Target, a WYL domain-containing protein from unclassified Caudoviricetes: MNKELNLPVFNYKNEFSVRQVQPVSLEYKHSDYHGKCWHLSGYDFNKESIRDFEFDKVIRGVVHFTLETLGENPHSSKVDGIMNKLKEMSDVKS

Starting design, a 94-residue minibinder: SRKERLRRLLEEAVRRLRRSANDPSVSALDVMLQVVLVMMIALKYFPDAPPEDMFELMDLFFKASPAIADSGGRPERYREPVLRFIEQVERMLQ

Predicted structure:
Amino acid sequence: MNKELNLPVFNYKNEFSVRQVQPVSLEYKHSDYHGKCWHLSGYDFNKESIRDFEFDKVIRGVVHFTLETLGENPHSSKVDGIMNKLKEMSDVKS
Amino acid sequence: SRKERLRRLLEEAVRRLRRSANDPSVSALDVMLQVVLVMMIALKYFPDAPPEDMFELMDLFFKASPAIADSGGRPERYREPVLRFIEQVERMLQ
Repeated sequence: MNKELNLPVFNYKNEFSVRQVQPVSLEYKHSDYHGKCWHLSGYDFNKESIRDFEFDKVIRGVVHFTLETLGENPHSSKVDGIMNKLKEMSDVKS
Repeated sequence: SRKERLRRLLEEAVRRLRRSANDPSVSALDVMLQVVLVMMIALKYFPDAPPEDMFELMDLFFKASPAIADSGGRPERYREPVLRFIEQVERMLQ
């Protein structure tokens, strides 16, 4: 598995970047949030280190970037609202 | 079962996305949100998928996402990457 991924992510300062990441492993495990999600562990060529990416956070970065690029206001409350709706639509209820 | 309901949800989301990708009246933002929705359901439905399948799915998601974001709203700019993403999900459902 030598395929590099280009991850659109935001850092803790809300600065956008595309990270070149060489995947090392994928694991479906508990996160710091409630429940299980996929984690990508990979070598981040920009940081020169192994980084762990919760895929739900990467997906949030994708939604934010798309809103911004298409001329929508990507204020965090709007992105959170969209993400919450998508999470609800992606889940099954008993 | 939960697995069976997730499968039906994923199949329905894929069918809707395929229709939307071929319908120029559907906005690029709506197509992106459907791509994200399909990905979110797939991540829940495939916790035991072979790593190669999950890496390919992630690669195709990250090719479709920027194609939509950078499209200027023009469907011809993102249709093929979106269809390749759909095809990978369909292959994994078989």

The target's site is largely nonpolar, with helical stretches from Phe55 to Leu70 and Ile82 to Ser90, and strands bearing Leu5, Leu26 and Trp38. Its loops add the charged Lys3 and Asp91. The binder meets this surface with three helices. All structures and binding effects described here, however plausible, are computed rather than measured.

## Arg5→Val

Problem: What is the expected binding outcome of Arg5→Val in the binder's first helix?

Solution: Probably unchanged binding. Valine touches target Val92 just as arginine does, suggesting that this contact needs no charge. The starting sequence remains the working design.

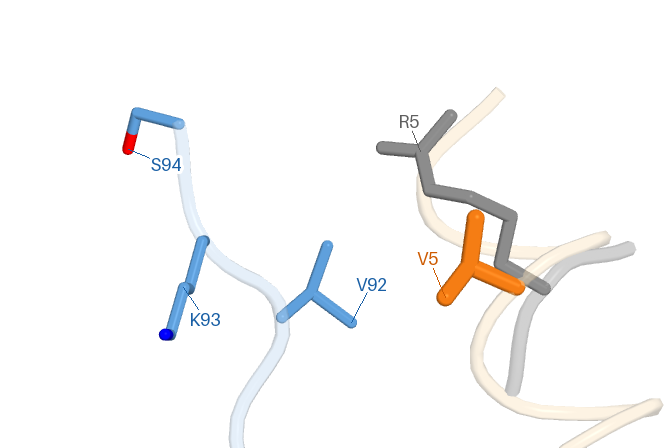
Arg5→Val beside target Val92, Lys93 and Ser94, with the old side chain gray, the new one orange and target residues blue. These views use one predicted model apiece and draw its polar contacts as dashes; some don't hold up in repeat predictions, and the text doesn't count them.

## Val36→Ile

Problem: Does Val36→Ile, in the binder's second helix, sacrifice binding strength?

Solution: No, predicted strength is preserved. The larger side chain keeps target Leu86 and trades Val63 for Ile59 and Val62, apparently an even exchange of nonpolar partners, although binder Arg2 and Glu56 lose their salt bridges. Val36 stays.

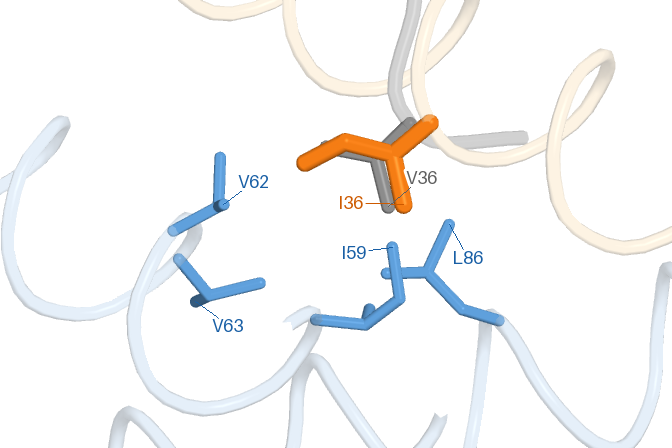
Val36→Ile among target Ile59, Val62, Val63 and Leu86.

## Met32→Phe

Problem: Is Met32→Phe, in the binder's second helix, expected to enhance or reduce affinity?

Solution: It is expected to enhance it. Methionine rests against target Val62 and Thr66, and phenylalanine also reaches Val63. A less flexible hydrophobic side chain may settle more readily on this helical surface, though contacts shift elsewhere too. Phe32 enters the working design.

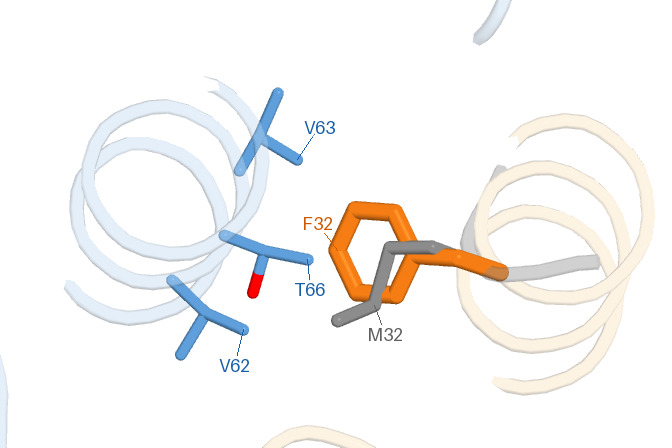
Met32→Phe with target Val62, Val63 and Thr66.

## Phe62→Tyr

Problem: What is the expected binding outcome of Phe62→Tyr in the binder's third helix?

Solution: Probably diminished binding. In the working design, phenylalanine sits among target Leu5, Leu7, Phe55, Val58 and Val62. Tyrosine gains target Pro8 but loses Leu5 and Phe55, so its hydroxyl may add more bulk and polarity than this pocket accepts. The change is dropped.

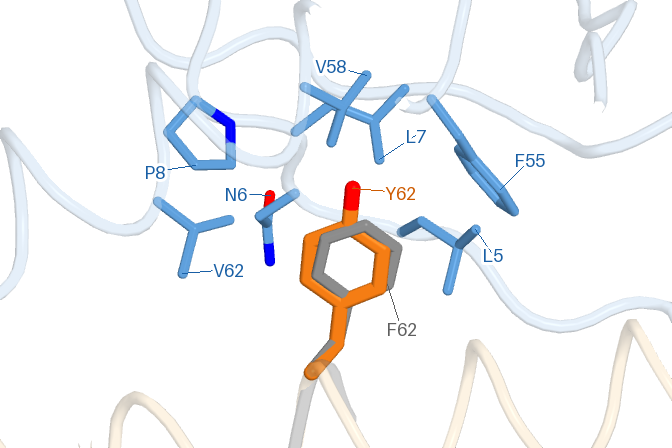
Phe62→Tyr amid target Leu5, Leu7, Pro8, Phe55, Val58 and Val62.

## Asp70→Tyr

Problem: Does Asp70→Tyr, in the binder's third helix, cost binding strength?

Solution: No, modelled strength holds. Aspartate only grazes target Thr69, whereas tyrosine lies against both Phe65 and Thr69. The added contact brings no clear benefit, perhaps because it is peripheral, and the binder keeps Asp70.

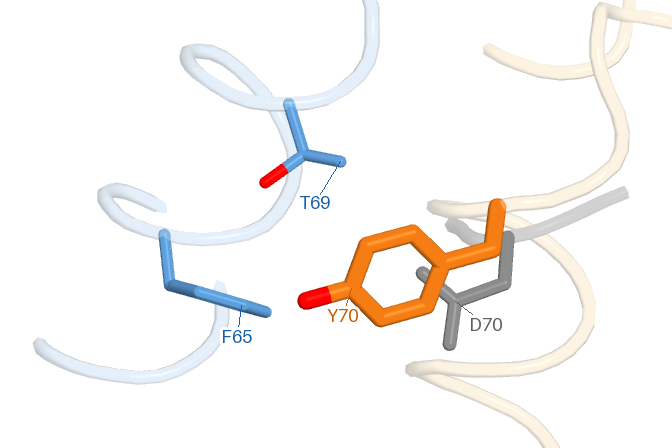
Asp70→Tyr next to target Phe65 and Thr69.

## Lys63→Arg

Problem: Is Lys63→Arg, in the binder's third helix, expected to raise or lower affinity?

Solution: It is expected to do neither. Lysine has no consistent partner, and arginine sits near the similarly positive target Lys3. Any repulsion seems too weak to matter. Lys63 is retained.

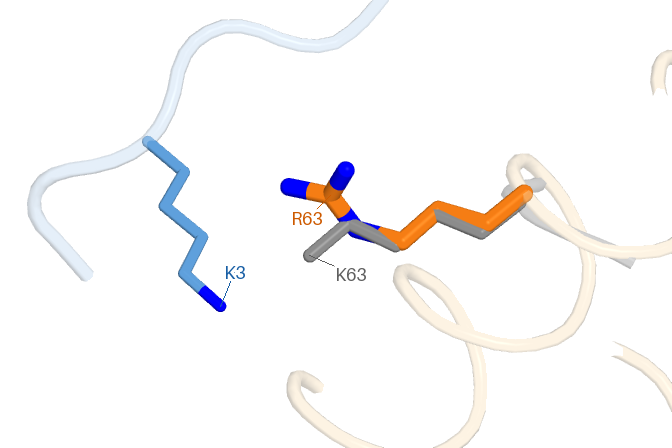
Lys63→Arg near target Lys3.

## Leu37→Glu

Problem: How is binding expected to respond to Leu37→Glu in the binder's second helix?

Solution: It is probably greatly diminished. Leucine lies against target Met89 and Ser90, while glutamate keeps only Met89, and binder Leu9 also loses target Ser90. The likely cost is burying a charge where a hydrocarbon side chain fits. Leu37 stays.

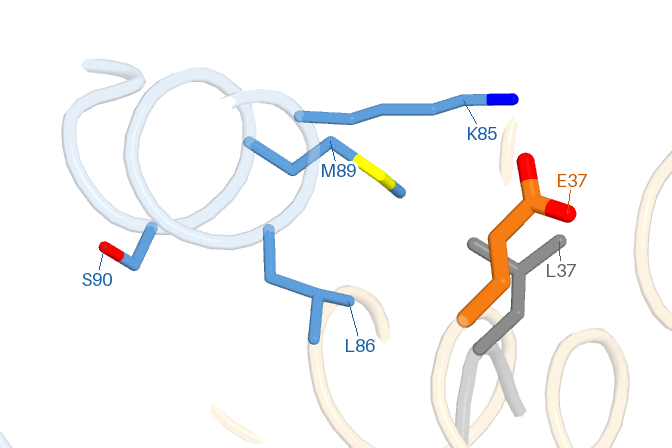
Leu37→Glu alongside target Lys85, Leu86, Met89 and Ser90.

## Met58→Phe

Problem: Does Met58→Phe, in the binder's third helix, sacrifice binding strength?

Solution: Yes, predicted strength falls. Both side chains touch target Leu26, Trp38 and Phe55, so their partners do not explain the result. Binder Met54 loses target Leu26, hinting that a rigid ring fits less comfortably than flexible methionine. The working design keeps Met58.

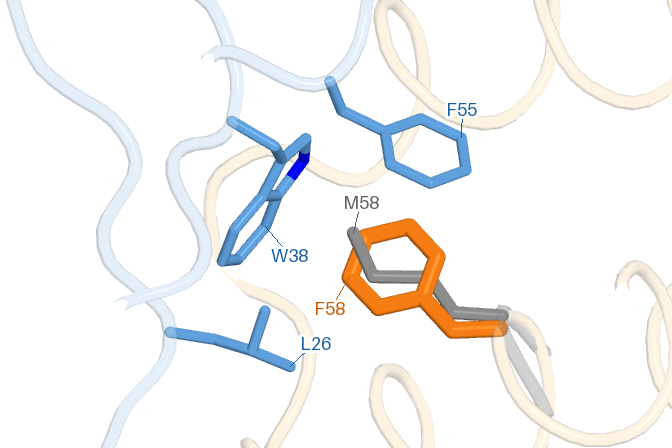
Met58→Phe with target Leu26, Trp38 and Phe55.

## Phe61→Asp

Problem: Is Phe61→Asp, in the binder's third helix, expected to be affinity-enhancing or affinity-reducing?

Solution: It is expected to be reducing. Phenylalanine covers target Phe55, Ile59 and Val62, whereas aspartate scarcely reaches Phe55. A short, charged side chain presumably leaves this hydrophobic patch poorly covered. Phe61 remains.

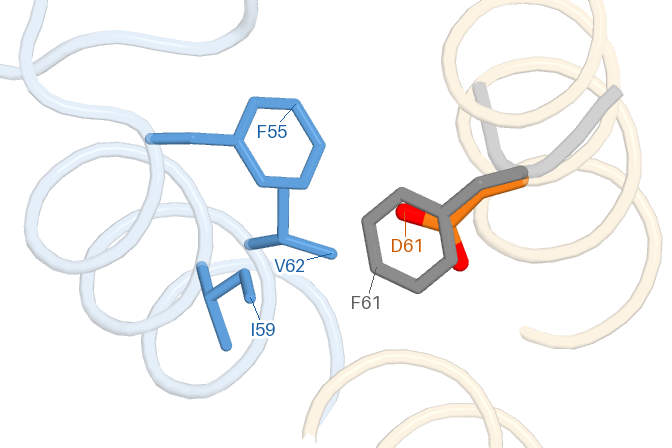
Phe61→Asp facing target Phe55, Ile59 and Val62.

## Leu43→Trp

Problem: What is the expected binding outcome of Leu43→Trp in the binder's second helix?

Solution: Probably weaker binding. Tryptophan keeps leucine's contacts with target Trp38 and Phe55 and shows a backbone hydrogen bond to Trp38. However, binder Met40 loses target Ile59 and Met83, suggesting that the bulky ring disturbs neighboring packing. Leu43 is kept.

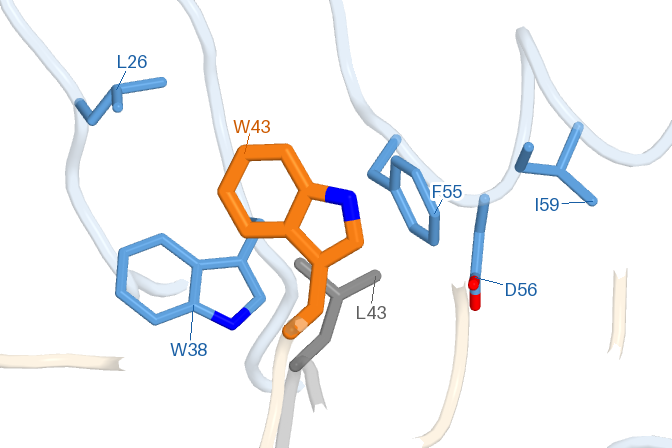
Leu43→Trp among target Leu26, Trp38, Phe55, Asp56 and Ile59.

## Phe62→Leu

Problem: Does Phe62→Leu, in the binder's third helix, sacrifice binding strength?

Solution: No, predicted strength improves. Leucine keeps target Leu5 and Phe55 while giving up Leu7, Val58 and Val62. Elsewhere, binder Phe46 gains a backbone hydrogen bond to target Trp38, and binder Lys44 and Phe55 settle against target Ser90 and Lys3, respectively. The smaller side chain may let the whole binder seat better. Leu62 joins Phe32 in the working design.

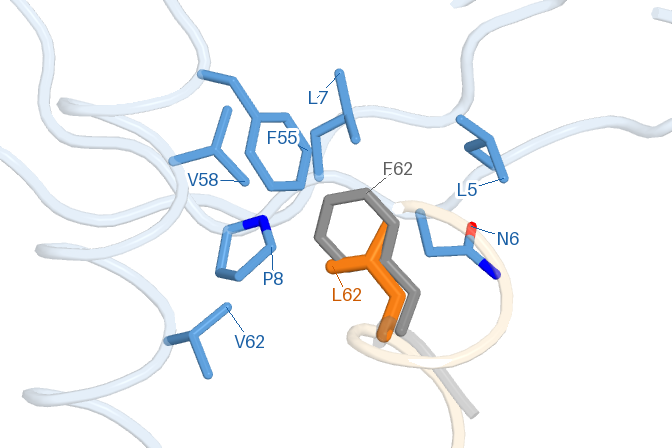
Phe62→Leu amid target Leu5, Leu7, Phe55, Val58 and Val62.

## Pro47→Glu

Problem: Is Pro47→Glu, in the loop after the binder's second helix, expected to enhance or reduce affinity?

Solution: Neither effect is expected. Both residues lean on target Tyr28, so this contact does not appear to depend on proline's rigid ring. Pro47 stays.

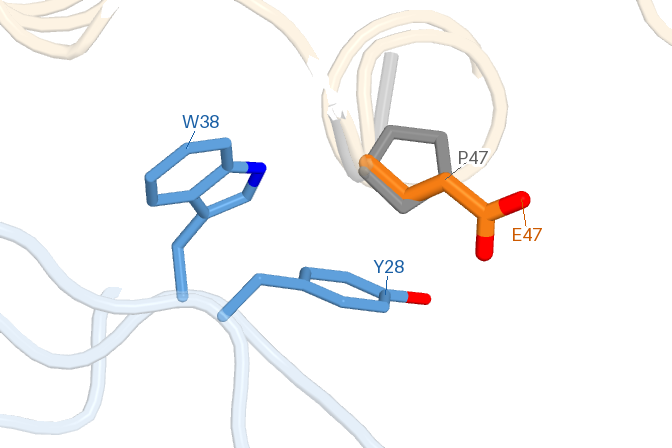
Pro47→Glu beside target Tyr28 and Trp38.

## Leu62→Trp

Problem: How is binding expected to respond to Leu62→Trp in the binder's third helix?

Solution: It is probably much weaker. Tryptophan touches target Pro8 and Val62 in place of Leu5 and Phe55, the same partners lost in the tyrosine trial. Together, the variants suggest a pocket with limited room, from which larger rings are displaced. Leu62 is retained.

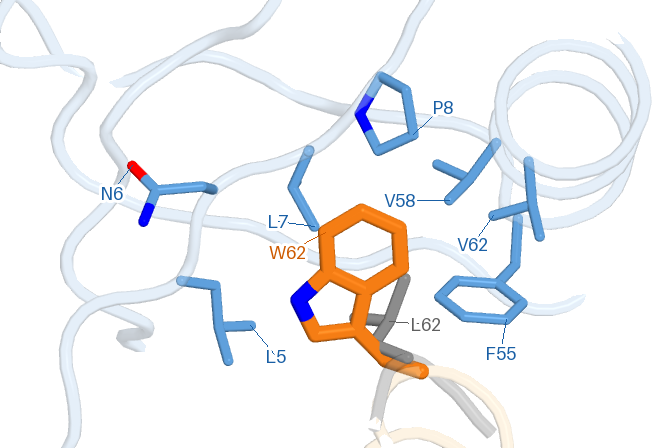
Leu62→Trp with target Leu5, Pro8, Phe55 and Val62.

## Phe32→Leu

Problem: Does Phe32→Leu, in the binder's second helix, give up binding strength?

Solution: No, computed strength is preserved. Leucine keeps target Thr66 but loses Val62 and Val63, while binder Leu29 picks up target Leu67. An aromatic ring therefore seems optional, and another hydrophobic residue less flexible than methionine can serve. With no clear gain, Phe32 stays.

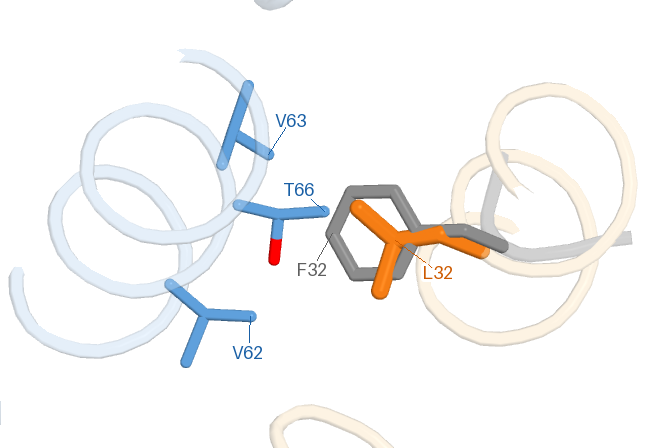
Phe32→Leu alongside target Val62, Val63 and Thr66.

## Arg5→Lys

Problem: Is Arg5→Lys, in the binder's first helix, expected to raise or lower affinity?

Solution: It is expected to do neither. In the working design, arginine touches target Val92 and hydrogen-bonds to the backbone of target Lys93. Lysine keeps only the Val92 contact, suggesting that the bond contributes little. Arg5 remains.

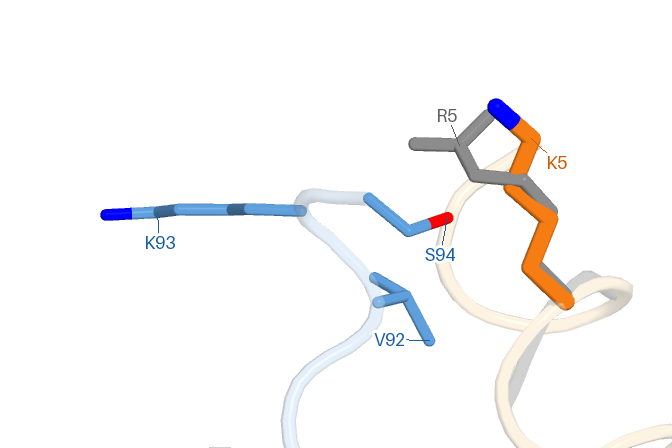
Arg5→Lys near target Val92, Lys93 and Ser94.

## Ser65→Asp

Problem: What is the expected binding outcome of Ser65→Asp in the binder's third helix?

Solution: Probably unchanged binding. Serine just brushes target Val62 and Thr66, while aspartate makes fuller contact with Val62. A carboxylate likely gains little from a nonpolar neighbor, and the binder keeps Ser65.

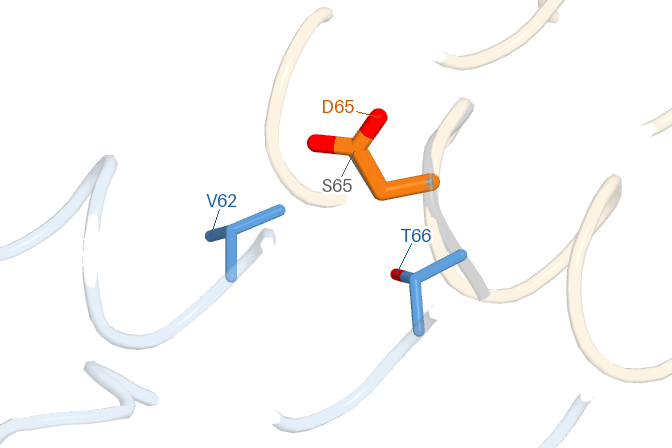
Ser65→Asp next to target Val62 and Thr66.

## What this target wants

The best design overall carries Met32→Phe and Phe62→Leu, and it is predicted to bind far better than the starting design.

Final design: SRKERLRRLLEEAVRRLRRSANDPSVSALDVFLQVVLVMMIALKYFPDAPPEDMFELMDLFLKASPAIADSGGRPERYREPVLRFIEQVERMLQ

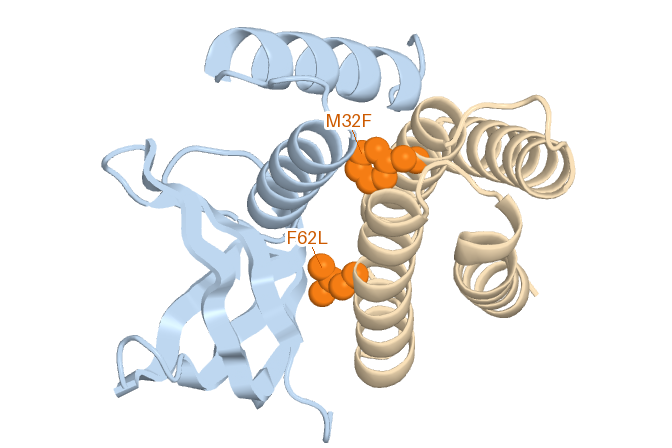
The final complex, with the target pale blue, the binder pale orange and the side chains from Met32→Phe and Phe62→Leu as orange spheres.

The predictions favor a closely fitted hydrophobic face on the binder's second and third helices. Position 32 suits phenylalanine or leucine against target Thr66, position 37 leucine against target Met89 and Ser90, and position 61 phenylalanine over target Phe55, Ile59 and Val62. Binder Leu43, Met58 and Leu62 also surround target Phe55, and at these positions medium-sized, nonaromatic side chains are favored. Salt bridges to target Lys3 and Asp91 accompany this core, though no trial changes the residues that form them.

The predictions argue against acidic residues at binder positions 37 and 61 and bulky rings at 43, 58 and 62, above all Glu37 and Trp62. Positions 5, 36, 47, 63, 65 and 70 tolerate the changes tried without clear gain. Modelled binding appears to depend more on how well a side chain fits than on how much of the target it touches.